Q: The target is a ribbon-helix-helix domain-containing protein from Azospirillum agricola.

Target sequence: MIHLENSAARNAPSSPASPAPADAADLISWPLVVARTIPLDGRHVRLRLETAVWDGLEAIAAEEGRGVRDLCGELDAARPANTPLTSAIRNHVLAHFRNAAQR

Starting minibinder: EEEEEEEEEEGSIEEAIIRLKRQIIRDSAQVKQTIKDYLESIKNPSPAFRTYAKAVLQIVLNFIRKILKLIILIIQFILNQ

Computed backbone of the complex, before any changes:
């Protein structure tokens, strides 16, 4: 059954079920980079990140029972002053799944 | 409001070259560390390794894509002279 409340934002994909081609293509994903507009603290930020980074960020947010916007806001507030938000997001996703891969 | 790396920003070819060059320089440190961490992780693959490997691959491919785009922009600039 479809509830449609999963993600009301047009910015996010309506579902992760949008199929990519074969497994090899999944590793390279088309498109490689996706731009999304994320509302943060009353402003809008347009972020260009790799598809797998967006997918990883969504997975982390889902594991924590929160929205991607909230997770991005937390990372924005915590990032070092000289670190772009995109770099902070990549680092977070890489660290999360690197740690998960070592468990 | 813009904090992300942009490649579609308006401007001359010269401005696009300068902006992309700066992005590549900044990204180089993150890519180097990403590759180093990945090579250490390959020793003990696990069920979650696939997700990690996909992110690493795409980050490296996006870096290579930026380098190729820079080369193309430089060629276009030369041909437009």
């Amino acid at each position: 059954m479809i509830h449609l409340e999963n993600s009301a934002a047009r910015n996010a994909p309506s579902s992760p079920a949008s199929p990519a081609p074969a497994d090899a293509a999944d590793l390279i994903s088309w498109p490689l980079v996706v731009a999304r507009t994320i509302p943060l603290d009353g402003r809008h930020v347009r972020l260009r990140l790799e598809t797998a980074v967006w997918d990883g960020l969504e997975a982390i947010a889902a594991e924590e029972g929160r929205g991607v916007r909230d997770l991005c806001g937390e990372l924005d507030a915590a990032r070092p002053a000289n670190t772009p938000l995109t770099s902070a997001i990549r680092n977070h996703v890489l660290a999360h799944f690197r740690n998960a891969a070592q468990r | 409001e813009e904090e992300e790396e942009e490649e579609e920003e308006e401007g001359s070819i010269e401005e696009a070259i300068i902006r992309l060059k700066r992005q590549i320089i900044r990204d180089s440190a993150q890519v180097k560390q990403t590759i180093k961490d990945y090579l250490e992780s390959i020793k003990n693959p696990s069920p979650a390794f696939r997700t990690y490997a996909k992110a690493v691959l795409q980050i490296v491919l996006n870096f290579i894509r930026k380098i190729l785009k820079l080369i193309i922009l430089i060629i276009q600039f030369i041909l437009n002279q």

A: All structures and binding effects here are computed estimates that only experiments could confirm.

Q: Would the binder bind better or worse after E1A and Y52W?

A: Worse, by prediction. Binder Y52, in helix 2, lies against target L94, F97 and R98; tryptophan keeps these and reaches A101. In the binder's opening loop, A1 trades packing against target H44 for a backbone hydrogen bond. These contacts don't explain the loss.

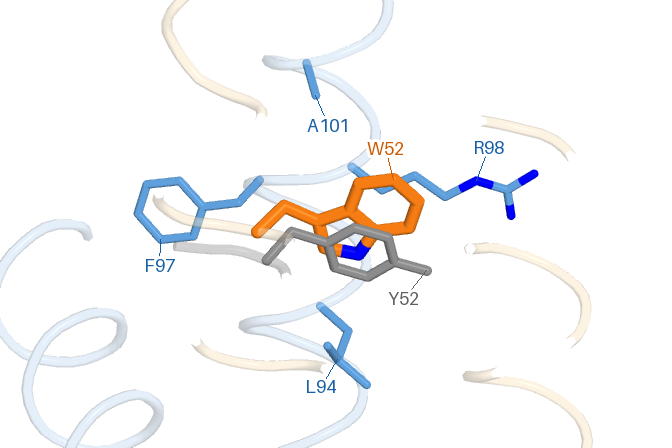
Binder Y52W, old side chain gray and new orange, with target L94, F97, R98 and A101 in blue. The close-ups each come from a single predicted structure, whose polar contacts are dashed; some don't hold up in repeat predictions, and the text doesn't count them.

Q: I'm thinking about E1H with Y52W. Worth it?

A: Probably not; binding is predicted to fall. Binder H1 loses target H44, while W52 keeps tyrosine's neighbors. Both candidates share Y52W, which suggests the larger ring fits poorly, though neither isolates it.

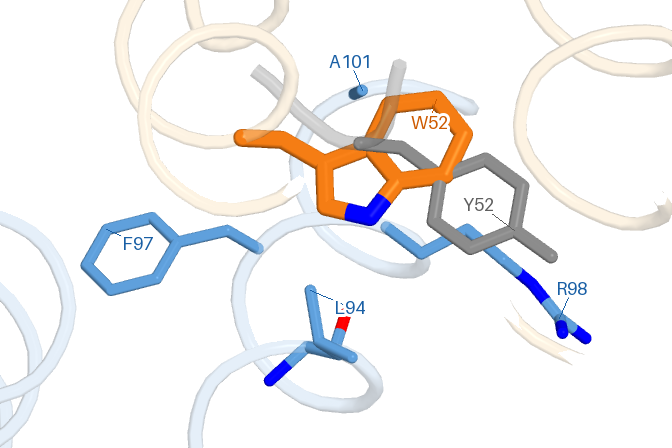
Binder Y52W beside target L94, F97, R98 and A101.

Q: True or false: the E4D, L57V, N62D candidate binds less tightly than its parent, the starting design.

A: True, as modelled. Binder N62 hydrogen-bonds to target E50, whereas aspartate puts a negative charge beside that acid. The shorter binder V57 also loses target L27, and position 4 stays peripheral. Repulsion and lost packing may both contribute.

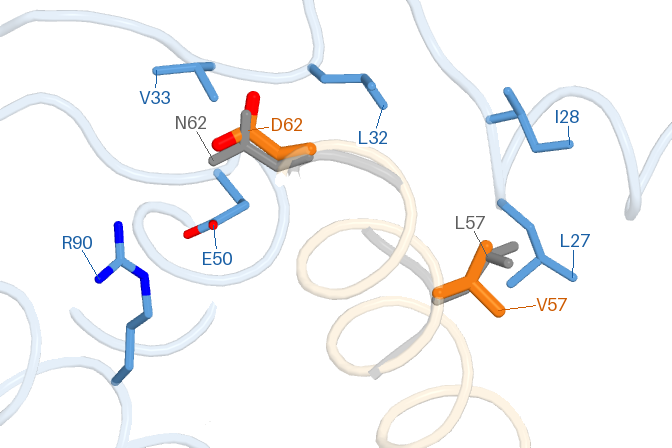
Binder N62D and L57V near target L27, L32, V33 and E50.

Q: Claim: E3D, K54Y and Q58D make a better binder. Agree or disagree?

A: Disagree; predicted binding is worse. Binder Q58 hydrogen-bonds to the backbone of target T51 and A52. The shorter aspartate keeps only the A52 bond and loses target L32. Binder K54 rests against target L27 and A52, but tyrosine only grazes A52. Position 3 remains marginal, so the helix substitutions are likelier causes.

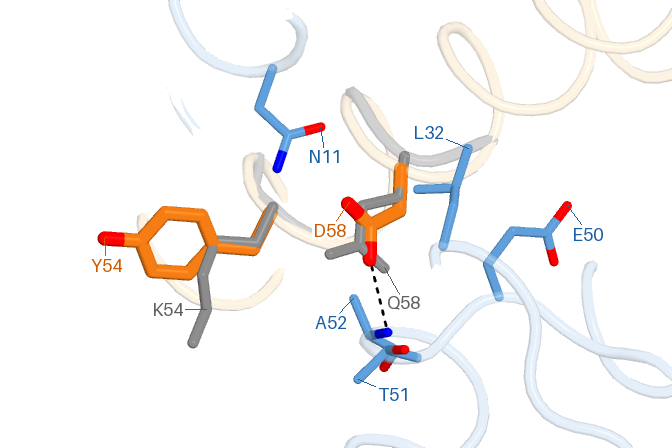
Binder Q58D and K54Y near target L32, E50, T51 and A52, with the old binder overlaid on the new pose.

Q: Better or worse after E1R and E8D?

A: Neither; predicted binding is similar. Binder R1 gives up target H44, suggesting that contact is dispensable, and D8 skims target R48 as glutamate does. The parent stays.

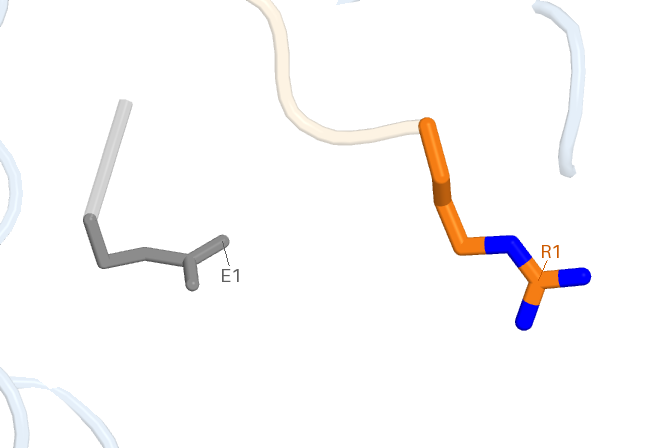
Binder E1R, with the old binder overlaid on the new pose and no target residue close enough to draw.

Q: Are E3Y and E5I worth making?

A: Not for binding; no change is expected. Binder position 3 shifts its faint contact from target V45 to R46, and I5 loses a light touch on target R48. Binder E4 settles against target P84 without evident net benefit.

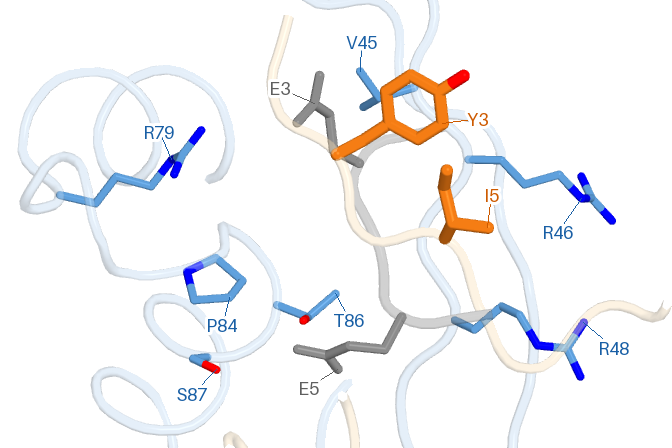
Binder E5I and E3Y near target V45, R46, R48 and P84.

Q: True or false: E2Q, E5D and E6Q weaken binding.

A: False; computed binding is roughly equal. Binder D5 sits more closely against target R48, Q6 leaves it, and Q2 stays peripheral. Binder L61 also loses target L32. The loop seems tolerant of losing some negative charge.

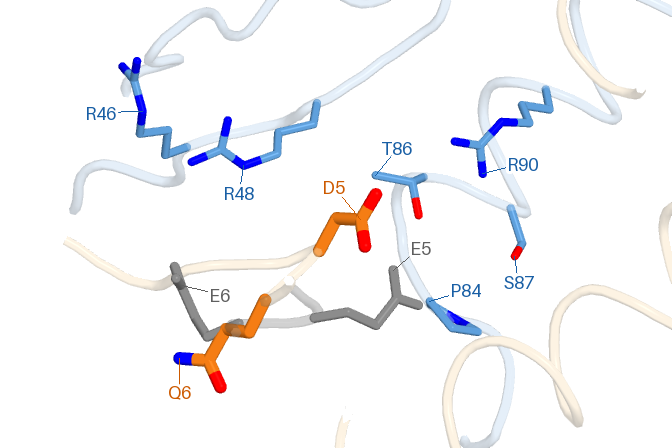
Binder E5D and E6Q near target R46, R48 and P84.

Q: Claim: E4L with Q58F beats the parent. Agree?

A: Disagree; they are predicted to be about equal. Binder F58 gives up glutamine's hydrogen bonds but lies against target L32, E50, T51 and A52, while binder L4 gains firmer contact with target R46. New packing may offset the lost bonds.

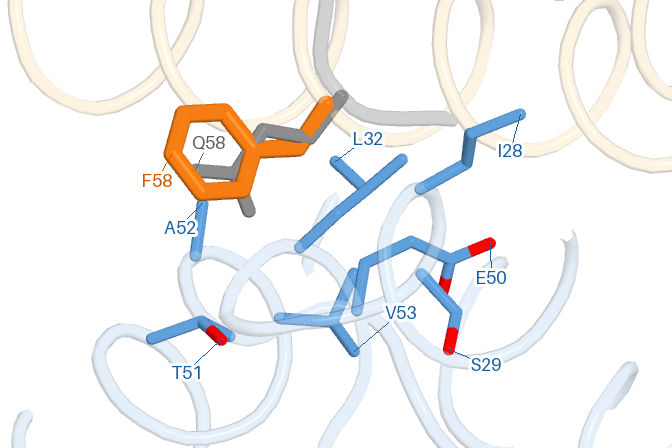
Binder Q58F among target L32, E50, T51 and A52.

Q: Would the binder bind better or worse after Y52M and K54Y?

A: Far worse, the prediction says. In the parent, binder Y52 meets target L94, F97 and R98, and binder K54 meets target L27 and A52. This candidate can't be placed reliably, so its contacts are unknown. Losing the ring at 52 is one possible cause.

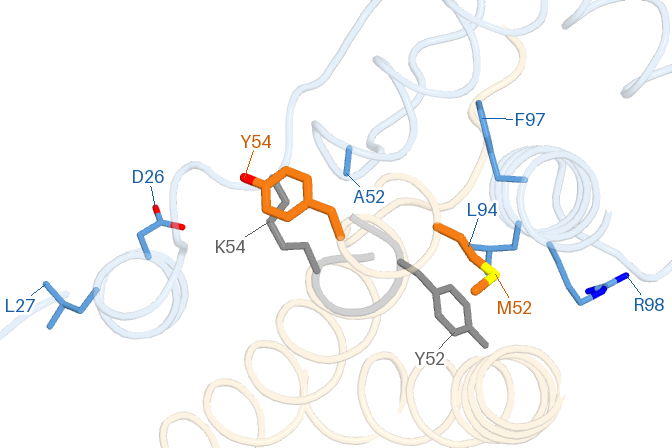
Binder Y52M and K54Y with target L27, A52, L94, F97 and R98.

Q: What about T51I and A55V in the binder? Worth it?

A: Probably, yes. A gain in binding is predicted. Binder A55 hardly reaches target A52 and L94, whereas valine nestles against both and V93. Binder I51 keeps threonine's contact with target F97, now with a wholly nonpolar side chain. Together they plausibly fill this hydrophobic patch better. Nearby, binder Y52 trades target L94 for A101, which binder A48 loses. This candidate becomes the parent.

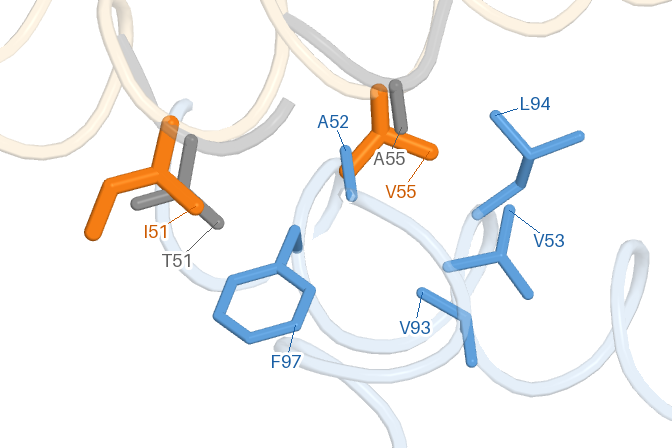
Binder A55V and T51I against target A52, V93, L94 and F97.

Q: True or false: adding E4D, P45Q and N62Y loosens binding.

A: True, and the predicted loss is large. Binder Y62 keeps target V33 but loses asparagine's hydrogen bond to target E50, and the binder sits differently. Binder positions 4 and 45 have little or no contact either way, so the bulky ring is the likeliest cause.

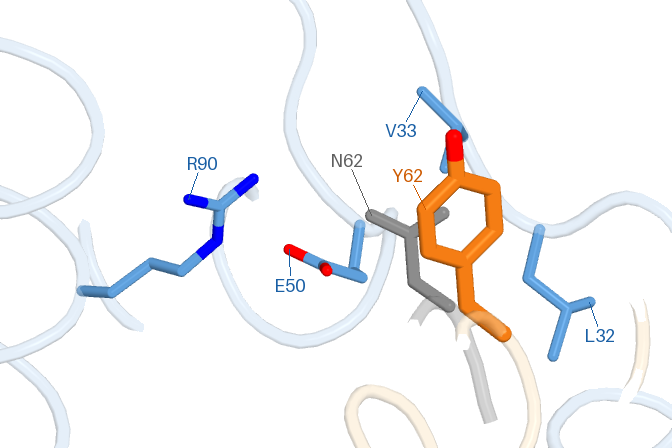
Binder N62Y beside target L32, V33, E50 and R90.

Q: Claim: E4S, E40S and F49Y improve on the parent. Agree or disagree?

A: Agree; modelled binding is far better. In helix 1, binder S40 hydrogen-bonds to target R98, where glutamate has no lasting contact. Binder Y49 rests against target A101, which phenylalanine only brushes, and S4 stays marginal.

Elsewhere, binder D37 swaps its salt bridge with target R98 for a backbone hydrogen bond. Binder R26 gains target P84 and binder A48 regains target A101, though binder S46 and Y52 lose interactions there. A better fit around this end of the target helix may explain the gain, but no substitution is isolated. All three carry forward into the new parent.

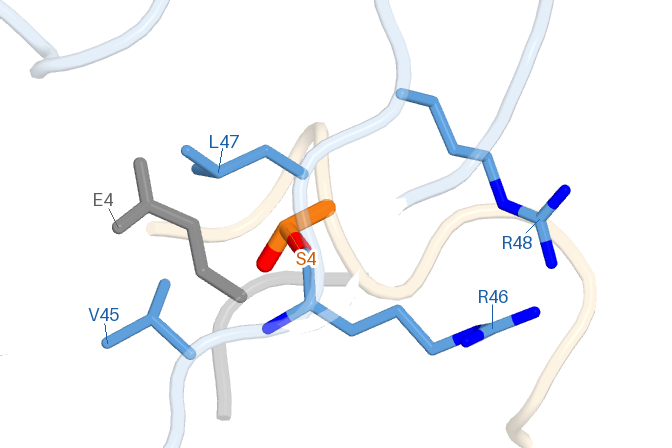
Binder E4S near target V45, R46, L47 and R48, with the old binder overlaid on the new pose.

Q: Better or worse after R26Q, D27N and Y38F?

A: Worse, according to the prediction. Binder Q26 retains little of arginine's contact with target P84, N27 stays at the fringe, and position 38 remains off the interface. Binder D37 reverts to its salt bridge with target R98, and binder Y52 loses the hydrogen bond it makes to R98 in the parent, so the harm may be partly indirect.

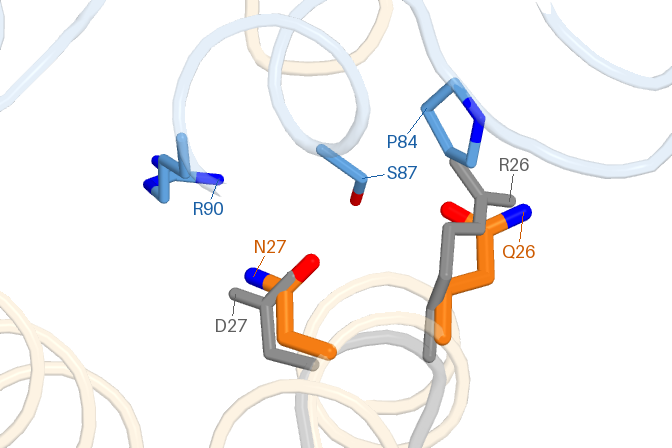
Binder R26Q and D27N near target P84, S87 and R90.

Q: I'm considering Q58N and R65E. Worth it?

A: Probably not; binding is expected to fall sharply. Binder N58 still hydrogen-bonds to target T51 and A52, but meets P31 instead of L32. Binder E65 contacts target W30, whereas arginine skims V33. The pose shifts, and the same bonds to target R98 change again. The shorter amide or the charge reversal may pull the binder out of position.

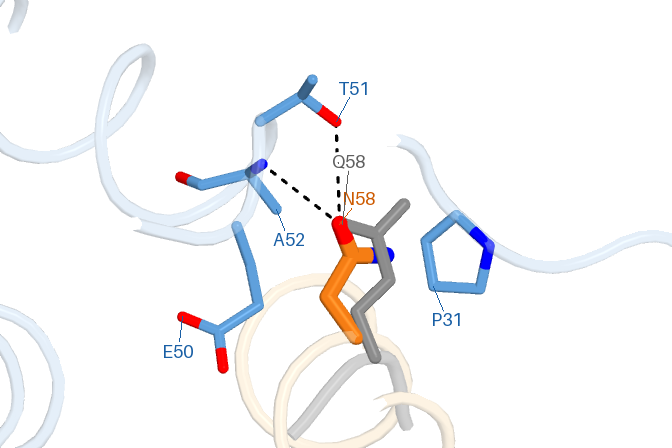
Binder Q58N near target P31, E50, T51 and A52, with the old binder overlaid on the new pose.

Q: True or false: the E6P, P45E, V56A candidate binds less tightly than the parent.

A: False; predicted binding is about level. Before and after, binder position 6 only grazes target R48, 56 only grazes target L94, and 45 has no stable partner. Binder N44 gains a hydrogen bond to the backbone of target A101, but the parent stays.

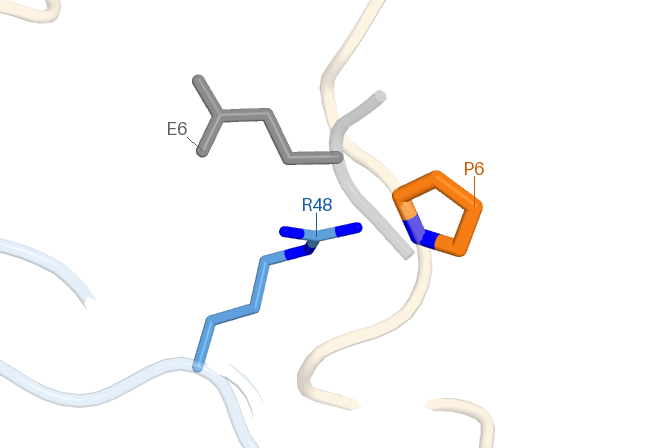
Binder E6P near target R48, with the old binder overlaid on the new pose.

Q: Claim: E1D, S4R and T34V give a better binder. Agree?

A: Disagree; it is computed to be about equal. Binder V34, similar in shape to threonine, keeps the contact with target L94. Binder positions 1 and 4 contribute little contact either way. Extra hydrogen bonds from binder Q30 to target S87 and R90 bring no evident net gain.

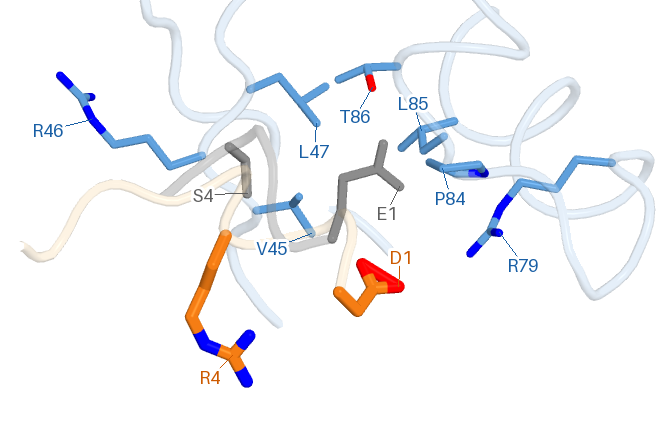
Binder E1D and S4R near target V45, R46, L47 and P84.

Q: Would E6K, Q30D and K54L help or hurt?

A: They are predicted to hurt badly. Binder Q30 lies against target S87 and R90 and hydrogen-bonds to N91 and the S87 backbone. Aspartate, shorter and lacking the amide donor, makes only a bond to S87. Binder L54 keeps target A52, K6 loses a faint contact, and the bonds to target R98 rearrange again. Q30D seems the likeliest cause.

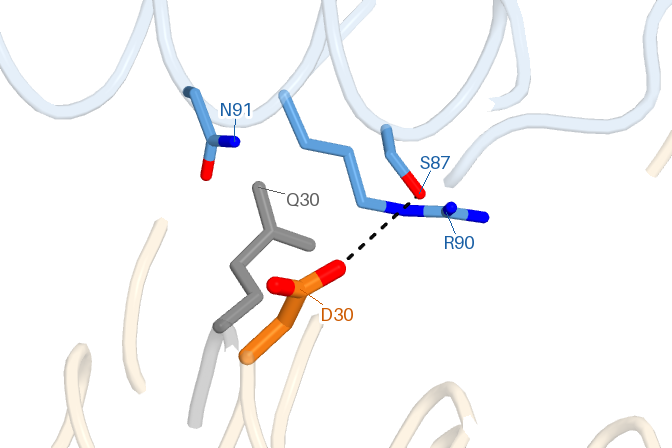
Binder Q30D beside target S87, R90 and N91.

Q: Are E3T, Y49K and Y52M worth trying?

A: Probably not; a large drop in binding is predicted. In the parent, binder Y49 and Y52 cover target A101, L94, F97 and R98, while binder E3 is peripheral. No dependable placement emerges, as with the earlier Y52M candidate. That points toward Y52, though Y49K may contribute.

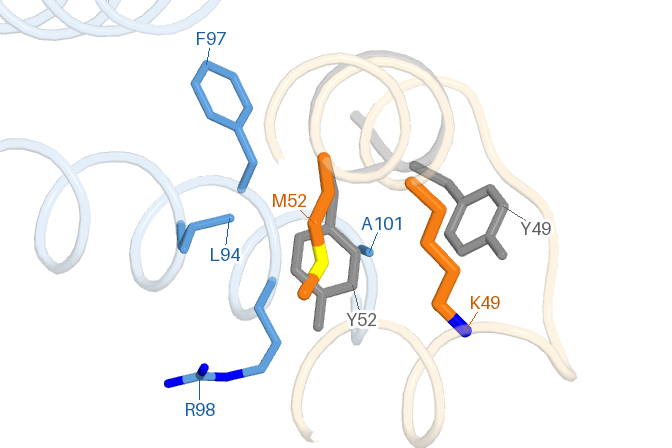
Binder Y52M and Y49K with target L94, F97, R98 and A101.

Q: Which design comes out best overall?

A: The one carrying E4S, E40S, F49Y, T51I and A55V, predicted to bind far better than the start, with a confidently modelled interface.

Its sequence: EEESEEEEEEGSIEEAIIRLKRQIIRDSAQVKQTIKDYLSSIKNPSPAYRIYAKVVLQIVLNFIRKILKLIILIIQFILNQ

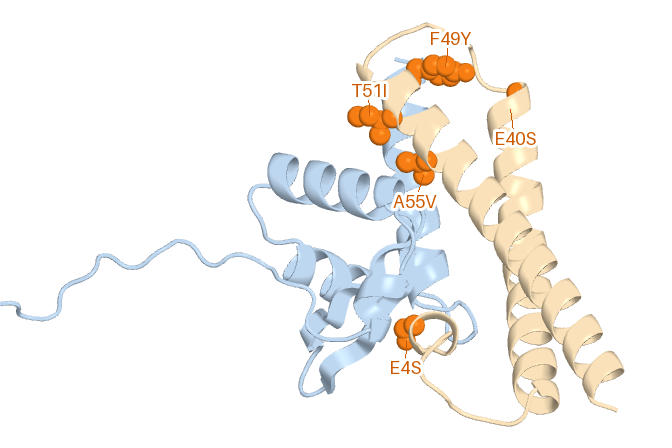
The whole final complex, target pale blue and binder pale orange, with side chains that differ from the start as orange spheres.

Q: What does this target want from a binder?

A: The predictions favor a nonpolar center on helix 2, with binder I51, V55 and I59 covering target A52, V53, V93, L94 and F97. Beside it, they favor binder tyrosines at 49 and 52 and serine at 40, which join D37 around target R98 and A101. They also favor neutral amides that can hydrogen-bond: binder Q30 to target S87 and N91, binder N62 to target E50, and binder Q58 to the target backbone, although phenylalanine at 58 appears tolerated.

They argue against aspartate at binder positions 30, 58 or 62, asparagine at 58, tyrosine at 54 or 62, and tryptophan or methionine at 52, though each is inferred from combined substitutions. Changes confined to the binder's acidic opening loop make little predicted difference.